Reshaping a minibinder against the Vsr endonuclease

How can a small protein hold on to a surface where oily and aromatic side chains lie among charged ones? It must cover the nonpolar parts without stripping water from polar groups and leaving them unpartnered. That is the problem posed by this site on Vsr, a bacterial DNA mismatch endonuclease, and the binder here is a helical protein of 71 residues. All structures and outcomes below are computed predictions, and none has been checked in the laboratory.

The target sequence: MARDPQITHKIMSSVKSKDTRPEIALRKALWGMGLRYRINYKQIPGKPDVVFTKARIAVFCDGDYWHGHNWAIRGLKSLDEELSHYSEFWSNKIRGNINRDETVNNELTNMGWHVIRVWESDIKADVMRCASDIKQIYKSHSKSANRRLK

The starting binder: NFTKDEKLLIEFAAAGASGELEAKLAEKGVTKEQFKQIVEDNGDFFELVMRQMSDEDEHKAFQAFLEIVKQ

This is the structural model for those sequences.
Amino acid sequence: MARDPQITHKIMSSVKSKDTRPEIALRKALWGMGLRYRINYKQIPGKPDVVFTKARIAVFCDGDYWHGHNWAIRGLKSLDEELSHYSEFWSNKIRGNINRDETVNNELTNMGWHVIRVWESDIKADVMRCASDIKQIYKSHSKSANRRLK
Amino acid sequence: NFTKDEKLLIEFAAAGASGELEAKLAEKGVTKEQFKQIVEDNGDFFELVMRQMSDEDEHKAFQAFLEIVKQ
Repeated sequence: MARDPQITHKIMSSVKSKDTRPEIALRKALWGMGLRYRINYKQIPGKPDVVFTKARIAVFCDGDYWHGHNWAIRGLKSLDEELSHYSEFWSNKIRGNINRDETVNNELTNMGWHVIRVWESDIKADVMRCASDIKQIYKSHSKSANRRLK
Repeated sequence: NFTKDEKLLIEFAAAGASGELEAKLAEKGVTKEQFKQIVEDNGDFFELVMRQMSDEDEHKAFQAFLEIVKQ
């Protein structure tokens, strides 16, 4: 009922912690698994959150609300059903972000990069699983390259 | 250090989870159009705040936000 101040304090405390930001949490998990990567790598489009330059893998942490995943979290039938409840303002922002994501994905793929997009909700639920999945993809790309050289 | 808008978003998310968003908007003197602008200008922070709540509170807060931004 009057839970507002308790929720506010919890949010403020959590947001000040560096570990609560999804991309930071994912980066720490990847680093702890022995993976080394670049951030702020400006040589490719989209400003990926993690870049494995030798394996040519770009990783994005996508927010569920602005990148069109909230319908799945809420158990709705489709993105169209979710957007039917929103104003044009909110719908246009979401569709624009989805279109930009597709454009960036295509650009990177055409440049020979492998793109991984991870939902922030998945990171919240189990960051170690997200990192393990990425590590498995990373090993697959690194192993293929090594075999060709042998 | 949060900006004024960031502090407002935290308070609005908490109020939304508690069923008090419209009352909080009135208390802060924030119109529905100003609320829309605050959310638009701070989209990444909005998602960060929503992530800090329980799944139930996050759902309630988002539903409250939807009611404000409806046409």

Each round makes one mutation in the binder and compares the variant with the running best, which at first is the starting design.

What happens on changing glutamate 40 to arginine, where the binder's third helix rests against the target's Phe89? The mutation is predicted to be harmful. The variant has no reliable modelled placement, so its contacts cannot tell us whether the reversed charge or the longer side chain is responsible.

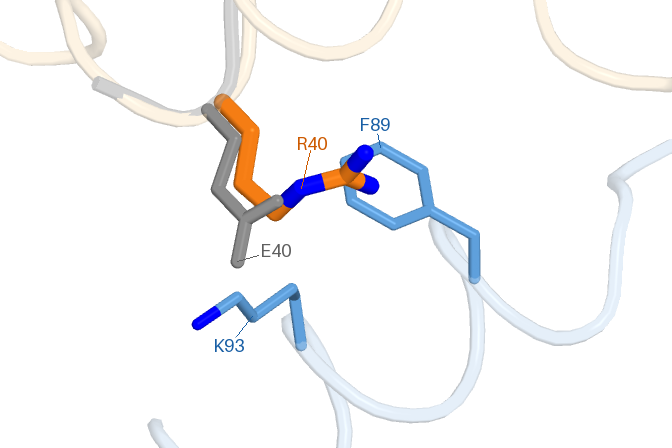
Glutamate 40 to arginine, overlaid on the earlier design's pose, with the old side chain in gray, the new one in orange and the target's Phe89 and Lys93 in blue. Dashes in these pictures mark polar contacts in a single prediction; only those that persist from model to model count as bonds in the text.

What about glutamate 58 to lysine, in the fifth helix, where the glutamate touches and hydrogen-bonds to the target's Tyr65? This variant is a poorer predicted binder, and its position on the target is uncertain. Lysine cannot accept a hydrogen bond as a carboxylate does, which may account for the loss.

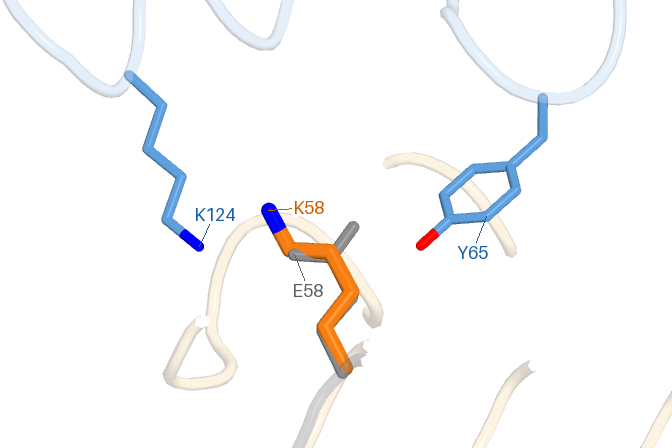
Glutamate 58 to lysine, overlaid on the earlier pose, with the target's Tyr65 and Lys124.

Glu47, in the binder's fourth helix, lies against the target's Gly63, Tyr65 and Trp66 and hydrogen-bonds to the backbone of those aromatic residues, but it also sits near the target's like-charged Glu120. How does glutamate 47 to glutamine fare? It is predicted to be deleterious. No dependable structure emerges, though the result suggests that the carboxylate is worth more than any repulsion it causes.

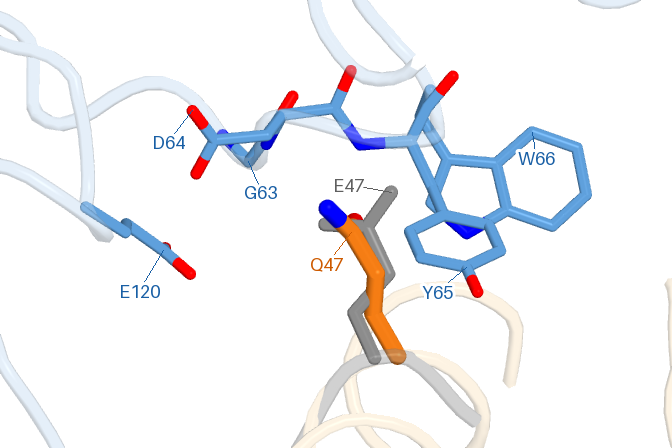
Glutamate 47 to glutamine beside the target's Gly63, Tyr65, Trp66 and Glu120.

What follows from phenylalanine 62 to aspartate, replacing a fifth-helix ring nestled among the target's Tyr65, Arg74, Tyr86 and Trp90? The change is predicted to be harmful, and the binder's placement becomes unclear. A small charged group is probably a poor substitute for a broad nonpolar face in such aromatic surroundings.

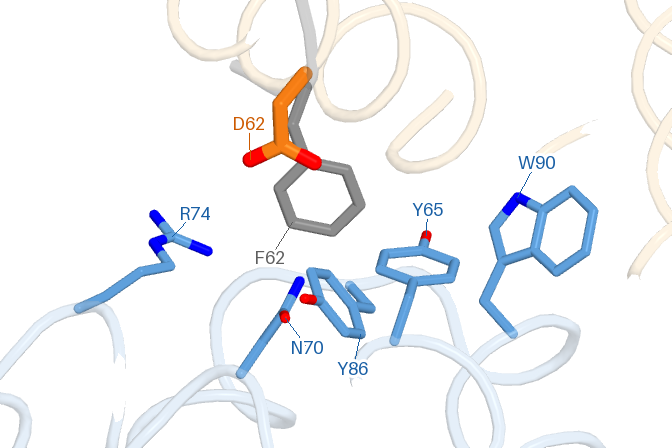
Phenylalanine 62 to aspartate among the target's Tyr65, Arg74, Tyr86 and Trp90.

And aspartate 55 to glutamine, at a fifth-helix position with no consistent contact with the target? The result is a poorer predicted binder with no trustworthy pose. The contacts at this stage do not explain it. The starting design remains the running best.

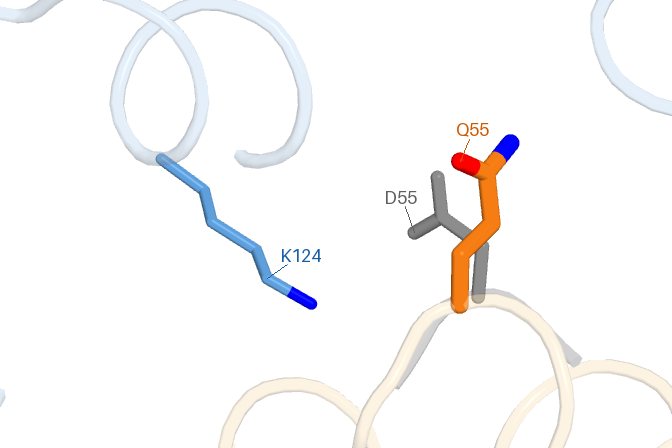
Aspartate 55 to glutamine, shown with the target's Lys124.

What does glutamine 52 to alanine do, where the fourth helix meets the target's Ile11 and Ser14? It is predicted to be helpful, and the variant becomes the running best. Alanine keeps the contact with Ile11, and a methyl group plausibly suits that oily neighbour better than a flexible amide does. Elsewhere, the binder's Glu58 gains a salt bridge to the target's Arg74, while the binder's Leu48 parts from the target's Val15.

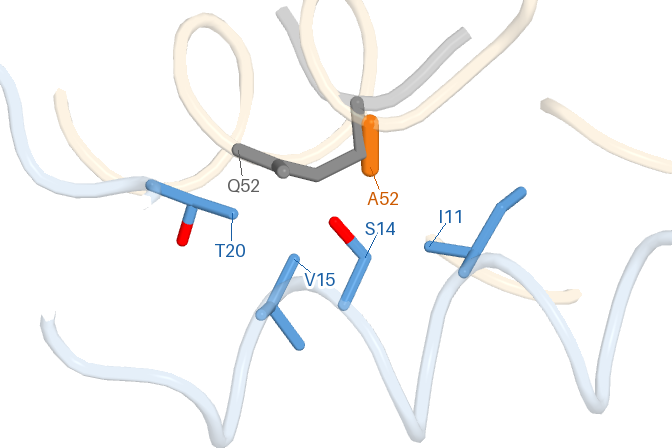
Glutamine 52 to alanine near the target's Ile11, Ser14 and Val15.

With Ala52 in place, the binder's Glu47 still bonds to the backbone of the target's Tyr65 and Trp66, and now lies near the target's Asp64 as well as Glu120. How does glutamate 47 to glutamine do in this setting? It is predicted to be very harmful, again leaving no reliable pose. Glutamine has nearly the same shape as glutamate, so the charge, and the strong hydrogen bonds it supports, seem to be what matters.

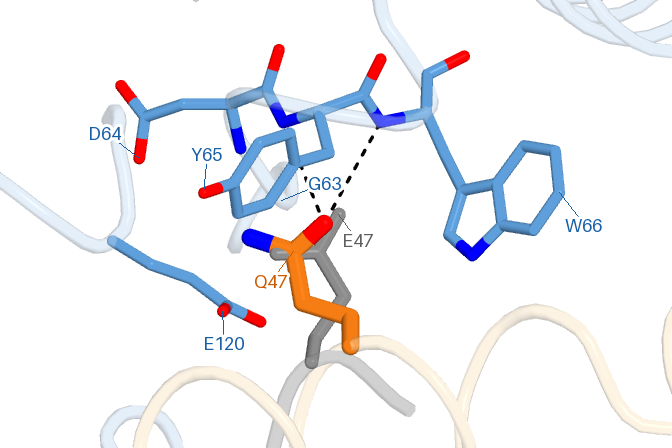
Glutamate 47 to glutamine with the target's Asp64, Tyr65, Trp66 and Glu120.

What of alanine 14 to valine, where the first helix lies against the target's Ile7 and Thr8? This is a far poorer predicted binder, and it cannot be placed with confidence. The helices may approach too closely to admit a branched side chain, and valine is also less comfortable in a helix than alanine.

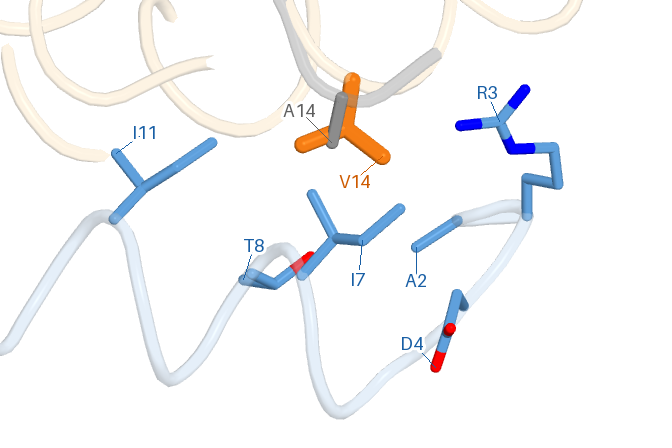
Alanine 14 to valine facing the target's Asp4, Ile7, Thr8 and Ile11.

Near the end of the fifth helix, the binder's Val69 touches the target's Trp90. What comes of valine 69 to tryptophan? The mutation is predicted to be highly beneficial and joins Ala52 in the running best. The indole spreads over the target's Ser87, Phe89 and Trp90, probably covering aromatic surface that valine cannot reach. The interface also shifts: the binder's Glu47 gains a salt bridge to the target's Lys93 and a hydrogen bond to its Asn97, while the binder's Val39 and Gly43 let go of the target's Trp66.

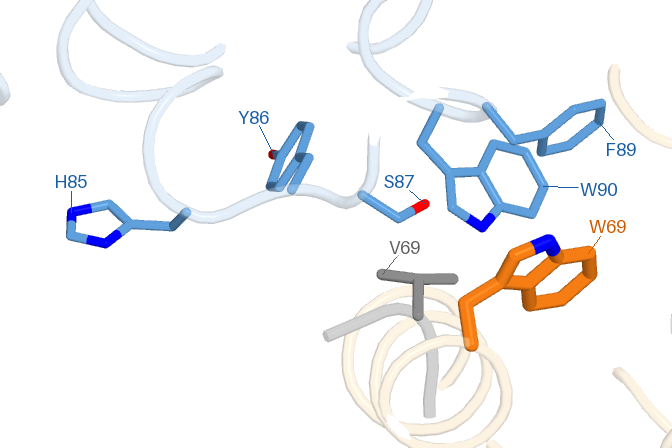
Valine 69 to tryptophan beside the target's Ser87, Phe89 and Trp90.

The binder's Glu58 now leans on the target's Tyr65 and hydrogen-bonds to its Trp66. What is the effect of glutamate 58 to asparagine? It is predicted to be strongly deleterious, with no settled arrangement of the complex. Taken with the earlier lysine, this suggests that the position needs glutamate's negative charge, perhaps along with its reach.

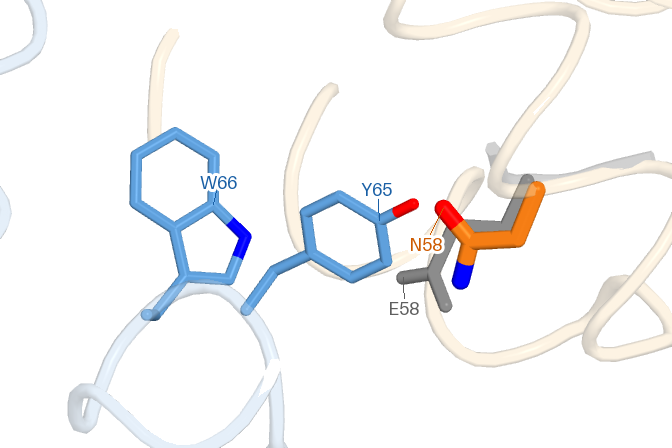
Glutamate 58 to asparagine with the target's Tyr65 and Trp66.

How about methionine 50 to leucine, exchanging one oily side chain for another where the fourth helix touches the target's Trp66? The exchange is predicted to be harmful. Leucine still meets Trp66, but the binder's Phe46, Met53 and Trp69 lose touch with the target's Trp66, Ile7 and Phe89, respectively. Its branched shape may nudge the binder aside where flexible methionine adapts.

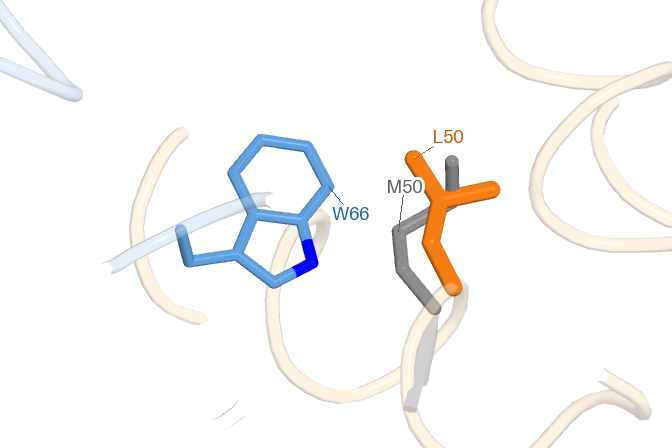
Methionine 50 to leucine next to the target's Trp66.

One helical turn away, the binder's Phe46 contacts the target's Trp66 and Trp90. What does phenylalanine 46 to valine bring? It is predicted to be neutral, and the running best keeps phenylalanine. Valine reaches only Trp90 and some packing is lost elsewhere, while the binder's Ser18 gains a hydrogen bond to the target's Asp4. These shifts may offset one another, or the ring may simply contribute little.

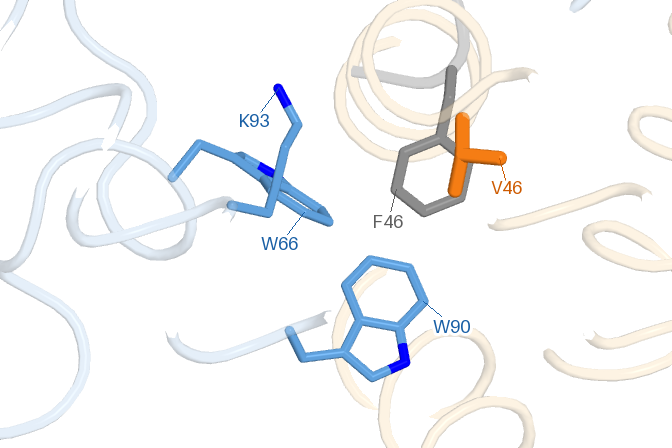
Phenylalanine 46 to valine with the target's Trp66, Trp90 and Lys93.

What happens with histidine 59 to lysine, when this fifth-helix histidine both touches and hydrogen-bonds to the target's Tyr65 and Arg74? The variant is a much poorer predicted binder. Lysine only grazes Arg74 and leaves Tyr65 altogether. Losing the compact polar ring is a likely cause, and a positive charge beside arginine may add to the cost.

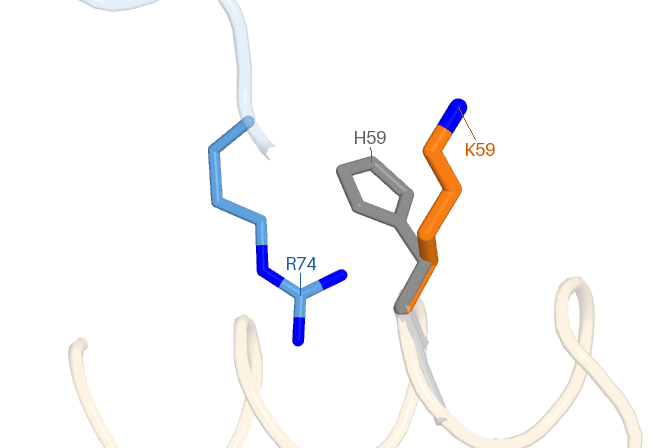
Histidine 59 to lysine near the target's Arg74, with the earlier binder overlaid on the new pose.

And isoleucine 10 to leucine, where the first helix fits against the target's Thr8, Ile11 and Met12? Although the side chains are isomers, the swap is predicted to be very harmful. Leucine retains Ile11 and Met12 but loses Thr8, as does the binder's Ala14. Branching next to the backbone appears to fill this spot in a way leucine cannot.

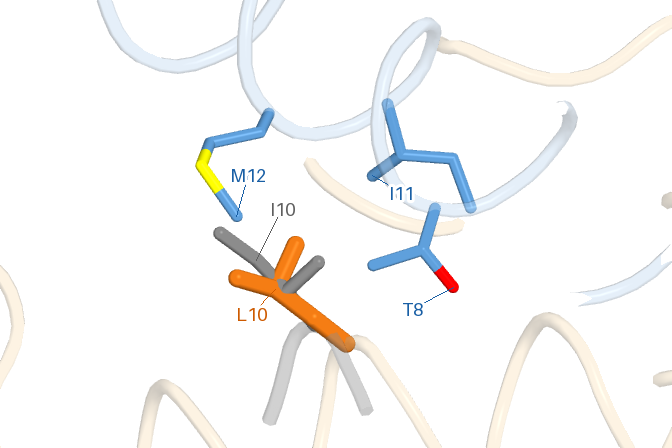
Isoleucine 10 to leucine against the target's Thr8, Ile11 and Met12.

How does leucine 66 to asparagine turn out, where the fifth helix rests on the target's Tyr86 and Trp90? It is predicted to be beneficial and is carried into the running best. Asparagine stays against both rings and adds hydrogen bonds to the backbone of the target's His85 and Ser87, so it probably satisfies polar groups that leucine cannot. Farther off, the target's Arg74 gains a salt bridge with the binder's Glu56 and loses its hydrogen bond to the binder's His59.

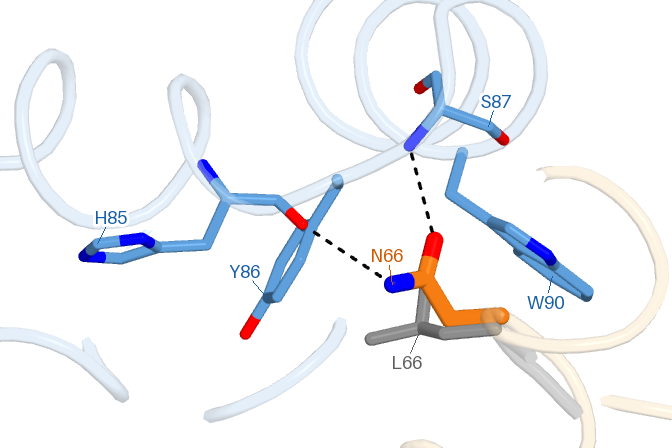
Leucine 66 to asparagine with the target's His85, Tyr86, Ser87 and Trp90.

The binder's His59 still lies against the target's Tyr65 and Arg74, hydrogen-bonded to the former. What does histidine 59 to tyrosine do? This mutation is predicted to be severely deleterious. Tyrosine touches the same neighbours without the hydrogen bond, and the binder's Glu47 loses its links to the target's Lys93 and Asn97. As with lysine, the replacement seems unable to match histidine's size and bonding geometry.

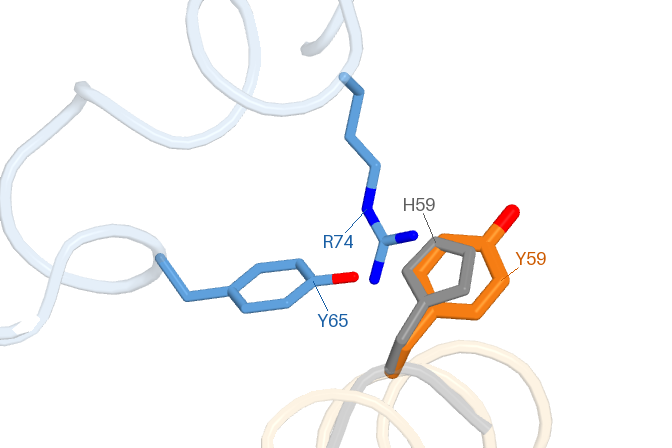
Histidine 59 to tyrosine beside the target's Tyr65 and Arg74.

From the fourth helix, the binder's Arg51 runs along the target's Thr20, Gly63 and Trp66, hydrogen-bonds to the backbone of its Cys61 and forms a salt bridge with its Glu120. What about arginine 51 to leucine? A far poorer predicted binder results, and the mutation is set aside. Leucine instead sits against the target's Pro22, Glu120 and Lys124, with a backbone hydrogen bond to Lys124. That apparently cannot replace the charge pairing and hydrogen bonding of the guanidinium group.

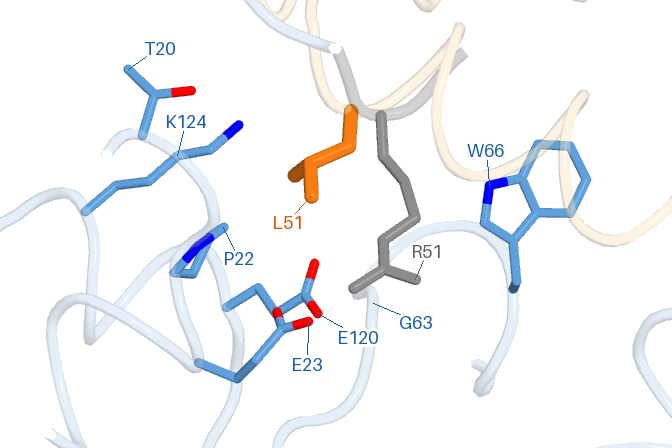
Arginine 51 to leucine among the target's Thr20, Pro22, Gly63, Trp66, Glu120 and Lys124.

Which design ranks highest overall? It carries glutamine 52 to alanine, valine 69 to tryptophan and leucine 66 to asparagine. It is a far better predicted binder than the start, with a confidently modelled interface.

Its sequence: NFTKDEKLLIEFAAAGASGELEAKLAEKGVTKEQFKQIVEDNGDFFELVMRAMSDEDEHKAFQAFNEIWKQ

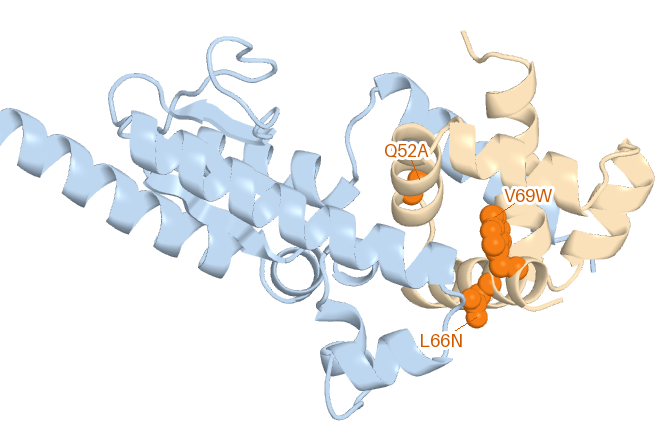
The whole final complex, with the target in pale blue, the binder in pale orange and the side chains that differ from the start as orange spheres.

So what does this target want from a binder? Along the target helix bearing Ile7, Thr8, Ile11 and Met12, the predictions favor closely fitted nonpolar side chains: isoleucine at binder position 10 and alanine at 14 and 52. Over the target's aromatic patch of Tyr65, Trp66, Tyr86, Phe89 and Trp90, they favor the binder's flexible Met50 and the large rings of its Phe62 and Trp69, with its Asn66 bonding to the adjoining target backbone. Binder position 46 accepts either phenylalanine or valine.

Among the binder's polar residues, the predictions favor carboxylates at 47 and 58, arginine at 51 and histidine at 59, and, for less clear reasons, keeping the acids at 40 and 55. They argue against neutralizing or reversing those charges, putting aspartate at 62, enlarging position 14, or assuming that one oily side chain can stand in for another of similar size.